The target was a DUF2283 domain-containing protein from the Terrabacteria group, possibly a single domain of it: MKIRYFPDTDTLSIRLNDQPSTESEEVAPDVVIDFDADGGVVGLEIDLASSKVDLKALELSGFLTPAAISH

The starting binder was a nanobody, numbered here sequentially rather than by an antibody scheme: QWQLVESGGGLVQAGGSLRLSCTASGFTVSDNNMGWYRQTAGNEREWVAFIYSYGFTIYADSVKGRFTISRDNAKNTVYLQMNSLKPEDTAVYYCATYVGPRRRGRRGDFYWGQGTPVTVSS

The two are predicted to dock like this:
């Protein structure tokens, strides 16, 4: 999973995998879900993210990434 | 009417480079997700490179480190820079997009260009 902020468009991107999108839907104001050809969700974007998200803070927990696998 | 026109294909020796261009009409490249696909004879089209409207790029494993997708919004054009070409990269290359609403409850349409042939000789 890849999380990245794009300052030029004020977009917070959350990619669930590395597959291209063939269809998108805005499911709420400024929230877009991206789908693949099979209807699977491949990612989402939050537009105007600086007004909705504290971009200076991130908490992650419950991930399956022990320190010994950081290669 | 929405159109995609590819150009820049041709014959090149293995190890060489080509840059493909895809010029869009009827819509704005930077407002849409754009991709490059390729097809060899007797096979389904395969995804090669993709750029999301907000700038995120992704690549198929077979081309990572060799191909770069980019765009020039002033020219309404998407590029595929192909370096270190291999005979296995021989295909017809297609530019594609879905052009669609970013508003709730609506879906976009998927469009293809006509393709540009690339041949990589040994």

The site spanned target strands carrying F6, R15 and several acidic residues (E23, E25, D34, E45, D47), plus the loop from D18 to S21. The binder's CDR2 reached from that loop to target F6, while CDR3 lay mainly along target residues 21 to 27. Nothing was measured in a lab: all structures and outcomes were computed.

## Round 1: Y54D

Binder Y54, in CDR2, lay against target F6, T9, T11 and E45 and hydrogen-bonded to S13 and R15. With Y54D, the nanobody was predicted to bind more weakly. No reliable pose emerged, but a negative charge beside target E45 may have been unfavorable.

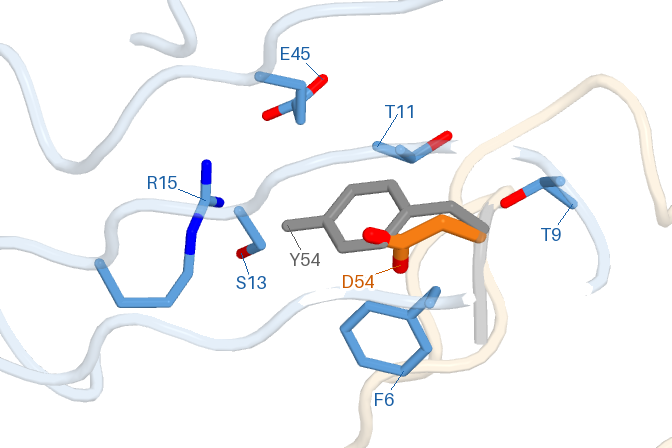
Y54D overlaid on the parent pose, with the old side chain gray, the new one orange, and target F6, S13, R15 and E45 blue. Each close-up shows one of several predicted models, with close polar atoms joined by dashes; only those that persist from model to model count as bonds in the text.

## Round 2: Y54M+R102T

The same tyrosine became methionine, and threonine replaced CDR3 residue R102, which had formed a salt bridge with target D47. Predicted binding was weaker. The variant could not be placed with confidence, and the cost could not be assigned to either mutation.

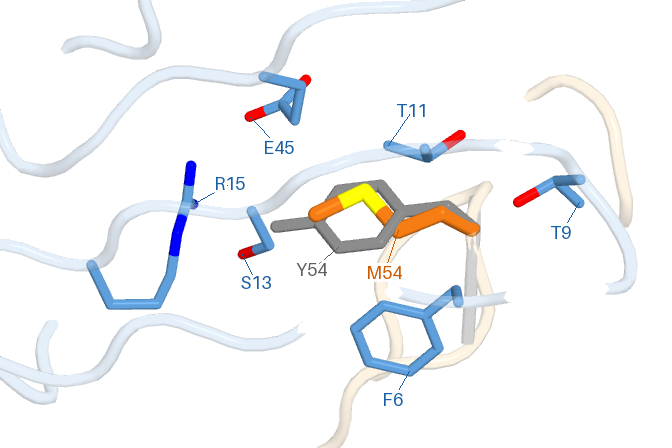
Y54M overlaid on the parent pose, near target F6, R15 and E45.

## Round 3: Y52L+Y98F

In CDR2, Y52 had touched target D34 and hydrogen-bonded to R15 and the S21 backbone. In CDR3, Y98 had lain along target S21 to S24, bonding to both serines. The double mutant was predicted to bind more weakly, and its pose was uncertain. Each mutation removed a hydroxyl, so lost hydrogen bonds were a possible cause.

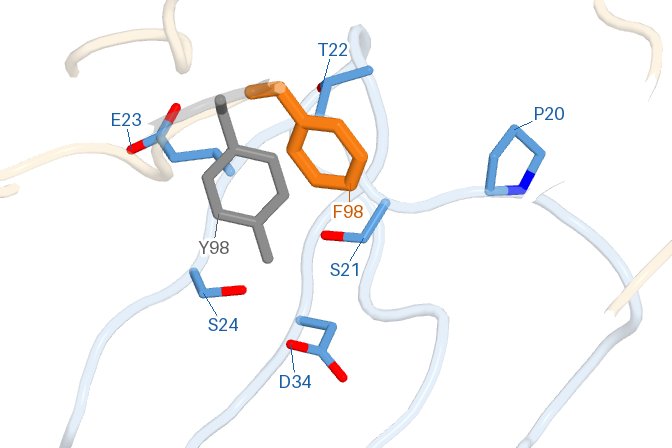
Y98F overlaid on the parent pose, beside target S21 to S24.

## Round 4: Y52T

Binder Y52 alone was changed, at its place among target R15, S21 and D34. Threonine weakened predicted binding and gave no dependable pose. Although it kept a hydroxyl, it was probably too short to reach the tyrosine's partners.

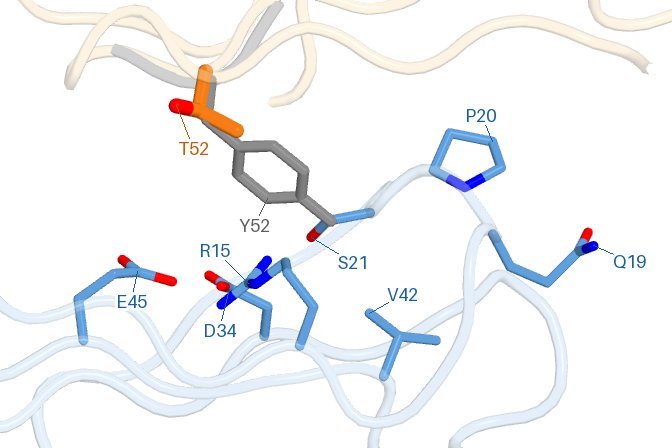
Y52T overlaid on the parent pose, with target R15, S21 and D34.

## Round 5: Y98L

Leucine replaced binder Y98, the hydrogen-bond partner of target S21 and S24. This variant was predicted to bind about as tightly as the parent sequence and was not kept. L98 lost both bonds but still rested on target T22 and E23, suggesting that those bonds added little.

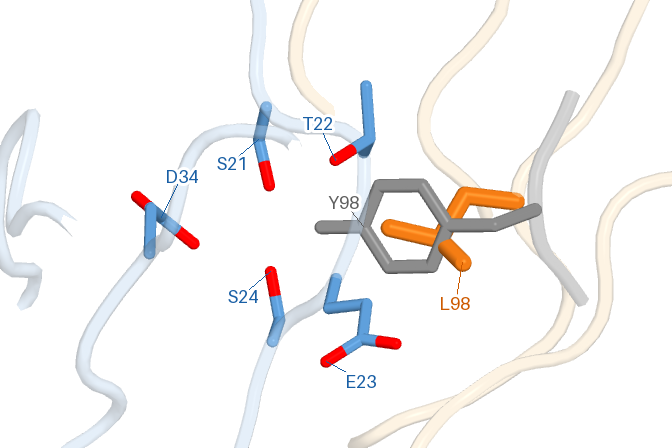
Y98L beside target S21, T22, E23 and S24.

## Round 6: Y54S

Serine replaced binder Y54, whose ring had covered the patch around target F6 and reached S13 and R15. The mutant was predicted to bind more tightly and became the parent sequence.

S54 still touched target F6 and T11, hydrogen-bonded to E45, and made backbone hydrogen bonds with T9 and E45. Binder S53 also gained a bond to E45. In CDR3, R106 settled against target E23 and F35, while binder R107 lost its salt bridge to E23. A small polar residue probably let CDR2 sit where it could bond with target E45.

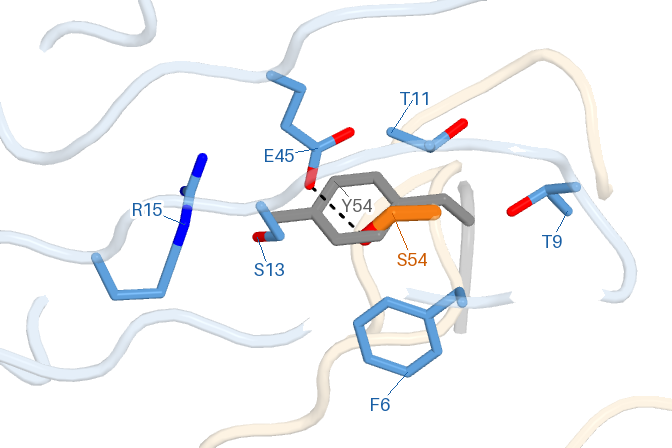
Y54S among target F6, T9, T11 and E45.

## Round 7: R103W

CDR3 residue R103 had only grazed target E26. Tryptophan there was predicted to bind more weakly than the new parent sequence, with no reliable pose. So slight a contact did not explain the loss, though removing positive charge near an acidic surface may have mattered.

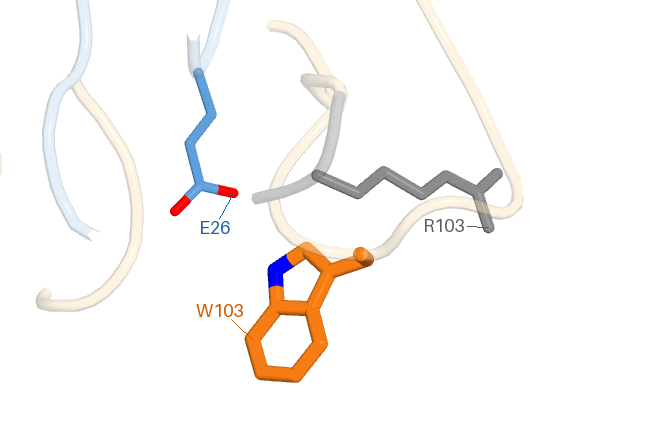
R103W overlaid on the parent pose, near target E26.

## Round 8: Y52H+G108Q

Binder Y52 now hydrogen-bonded to target R15 and the backbones of Q19 and S21, while G108 in CDR3 brushed target T22 and E23. Together the mutations made predicted binding much weaker, and the pose was unresolved. Histidine may have fallen short of the tyrosine's partners, or glutamine may have restricted the loop.

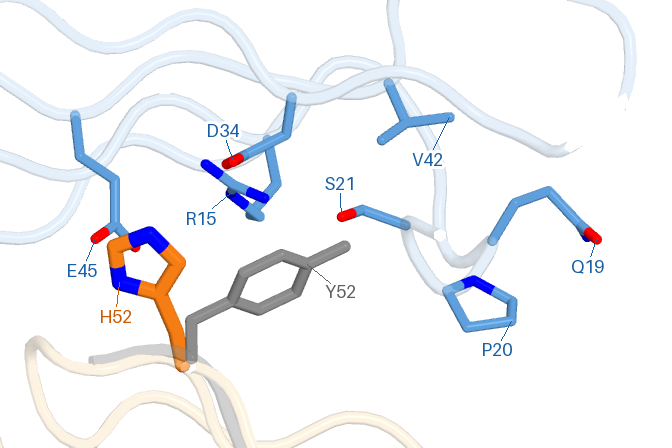
Y52H overlaid on the parent pose, with target R15, Q19, S21 and D34.

## Round 9: F50Y

F50, in CDR2, had rested on target P20. With tyrosine in its place, the nanobody was predicted to bind far more weakly and could not be confidently positioned. Aromatic rings pack well against proline, but the added hydroxyl may have lacked room or a bonding partner.

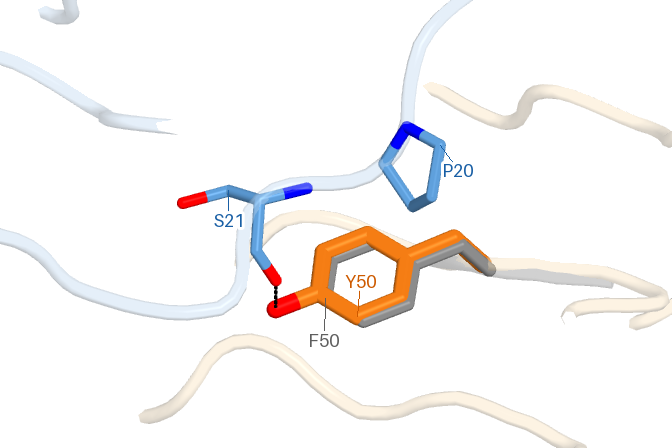
F50Y beside target P20 and S21.

## Round 10: N33T+G105Y

Both binder residues had made only glancing contacts, N33 in CDR1 with target S21, S24 and D34, and G105 in CDR3 with target S24 to E26. Much weaker binding was predicted. No trustworthy pose was available to explain it, though either a branched threonine or a bulky tyrosine could have distorted its loop.

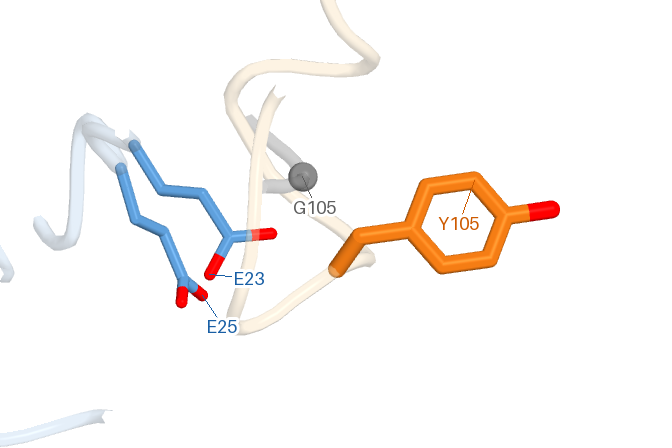
G105Y overlaid on the parent pose, near target E23 and E25.

## Round 11: S54M

Binder S54 had touched target F6 and T11 and bonded with T9 and E45. The methionine variant was predicted to bind far more weakly, and its placement was uncertain. A longer side chain without a hydroxyl probably disrupted the hydrogen bonds around target E45.

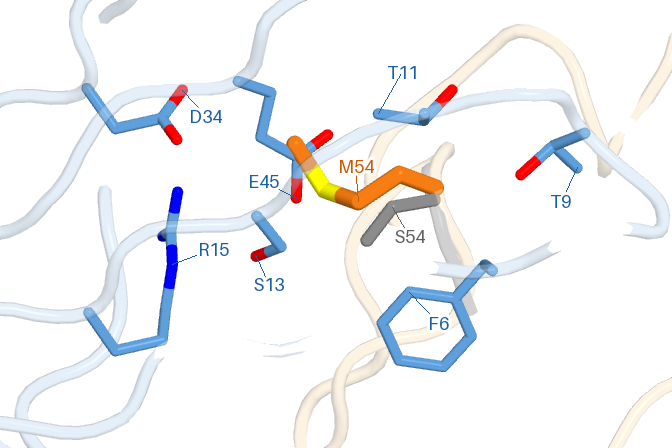
S54M overlaid on the parent pose, among target F6, T9, T11 and E45.

## Round 12: P101N

P101, in CDR3, had made no consistent contact with the target. Asparagine tightened predicted binding, and P101N joined Y54S in the parent sequence.

N101 lay against target E26 and formed a backbone-to-backbone hydrogen bond with S24, while binder R107 gave up its own backbone bond to that serine. Proline has no backbone NH and limits chain geometry, so replacing it plausibly let CDR3 pair better with the target strand.

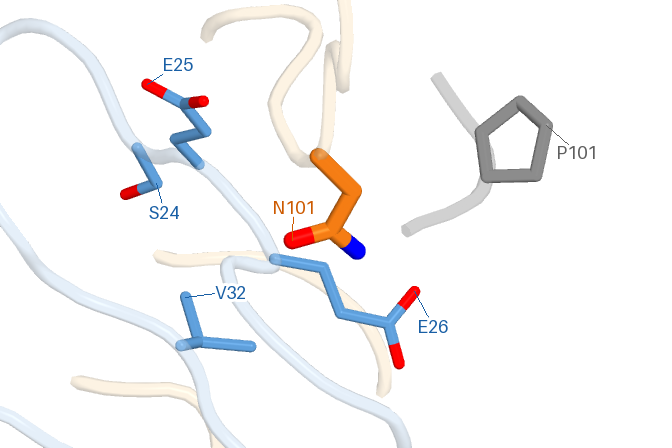
P101N near target S24, E25 and E26, with the earlier binder overlaid on the new pose.

## Round 13: F50W

Tryptophan replaced binder F50, the ring against target P20. The result was predicted to bind much more weakly and had no reliable pose. Taken with F50Y, this suggested a snug space that accepted nothing larger than phenylalanine.

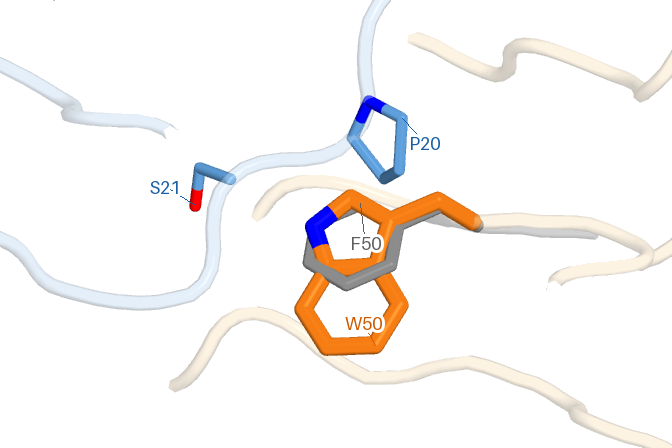
F50W beside target P20 and S21.

## Round 14: Y52L

Binder Y52 had contacted target D34 and E45 and hydrogen-bonded to R15 and the Q19 and S21 backbones. Y52L, now made alone, left predicted binding far weaker and the pose undetermined. Leucine could supply none of those bonds, which supported the idea that this position needed both tyrosine's reach and its hydroxyl.

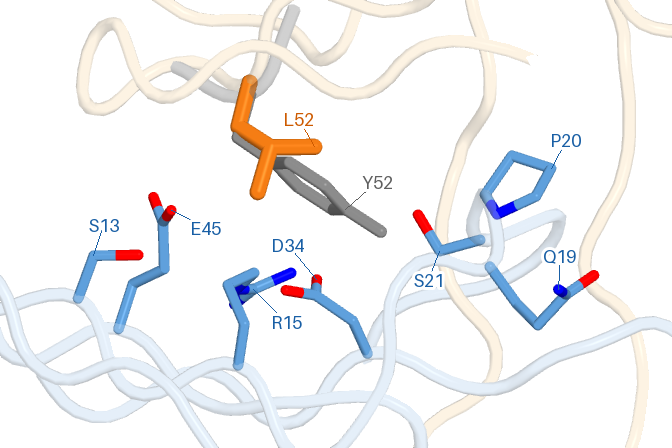
Y52L overlaid on the parent pose, with target R15, Q19, S21 and D34.

## Round 15: S53R+Y98H

In CDR2, S53 had hydrogen-bonded to target E45, while binder Y98 still lay along target S21 to S24. The pair was predicted to bind more tightly, and both mutations entered the parent sequence.

R53 leaned on target V32 and formed salt bridges with E45 and D47. H98 kept the bond to target S21 and the contacts with T22 and E23, but lost S24. Elsewhere, binder F50 reached target S21, and binder R102 gained a salt bridge to target E25. Arginine's match to the acidic patch was a plausible cause, but neither mutation was tried alone.

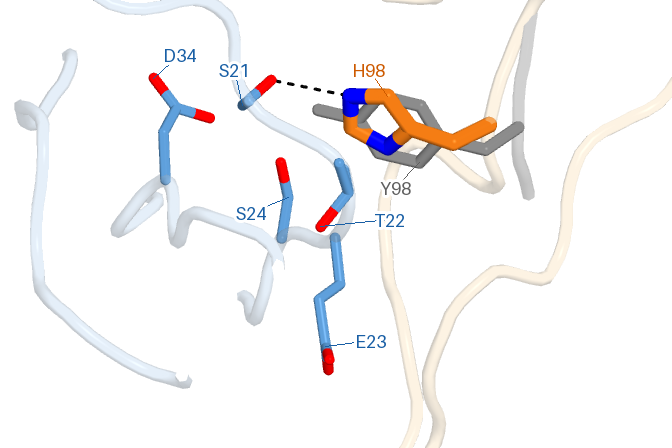
Y98H beside target S21, T22, E23 and S24.

## Round 16: R107Q

By now CDR3 residue R107 only skimmed target E23. Predicted binding was essentially unchanged with glutamine, so the parent sequence stayed as it was. Q107 made a backbone hydrogen bond to target E23, and the arginine's charge appeared dispensable.

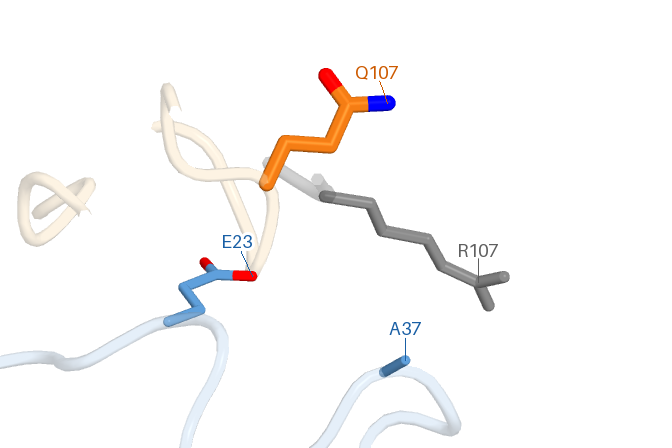
R107Q near target E23 and A37.

## Round 17: S54D+G100S

Binder S54 had bonded with target T9 and E45, and G100 in CDR3 had lightly touched target S24 and V32. This combination was predicted to bind far more weakly.

D54 gained a hydrogen bond to target S13 and a salt bridge with R15, but sat close to the like charge of E45. Binder Y52 lost its bond to target R15, and binder R102 its salt bridge to target E25. S100 remained as peripheral as the glycine. Repulsion from E45 and competition for R15 would fit this round and Y54D, although a cost from G100S could not be excluded.

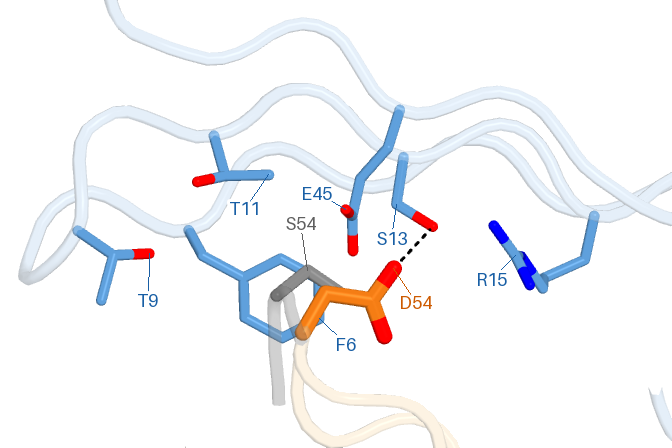
S54D among target F6, S13, R15 and E45.

## Round 18: F56L

F56, in CDR2, had spread across target K2, R4, F6 and R15. Leucine made predicted binding much weaker. L56 retained target F6 and R15 but no longer reached K2 or R4. CDR3 contacts also shifted: H98 met target S24, and G105 made a backbone bond to target E25 as R102 lost its salt bridge there. The broad, flat ring probably covered the target's long lysine and arginine side chains better than leucine could.

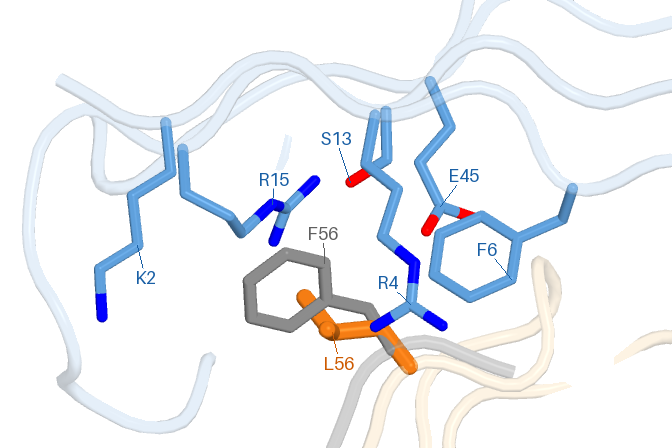
F56L against target K2, R4, F6 and R15.

## The resulting design

The best design carried S53R+Y54S+Y98H+P101N: QWQLVESGGGLVQAGGSLRLSCTASGFTVSDNNMGWYRQTAGNEREWVAFIYRSGFTIYADSVKGRFTISRDNAKNTVYLQMNSLKPEDTAVYYCATHVGNRRRGRRGDFYWGQGTPVTVSS

It was predicted to bind far more tightly than the starting nanobody, with moderate confidence in the modelled interface.

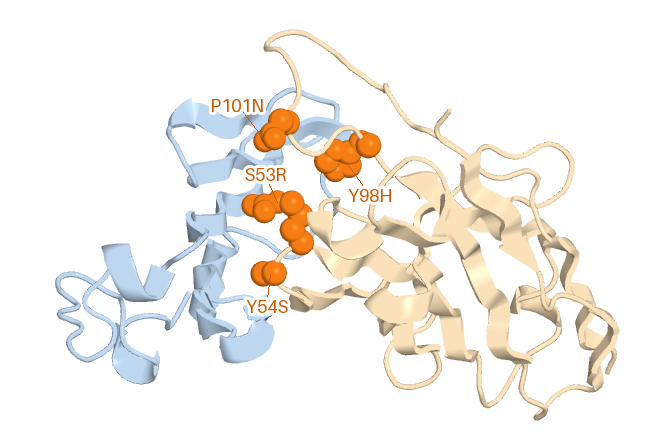
The final complex, with the target pale blue, the binder pale orange and the mutated side chains as orange spheres.

The predictions favored an interface carried by CDR2. That meant phenylalanine at binder position 50 against target P20, tyrosine at 52 bonding to target R15 and the loop backbone, and phenylalanine at 56 across target K2, R4 and F6. Position 54 did best with a small, neutral serine that could bond to target E45. Arginine at 53, facing target E45 and D47, was favored together with histidine at 98.

In CDR3, the predictions favored asparagine over proline at 101, pairing with the backbone of target S24. Leucine at 98 and glutamine at 107 were tolerated, and R102 ended in salt bridges with target E23 and E25. The predictions argued against enlarging binder F50, shortening Y52 or F56, placing aspartate or methionine at 54, and exchanging R103 for tryptophan.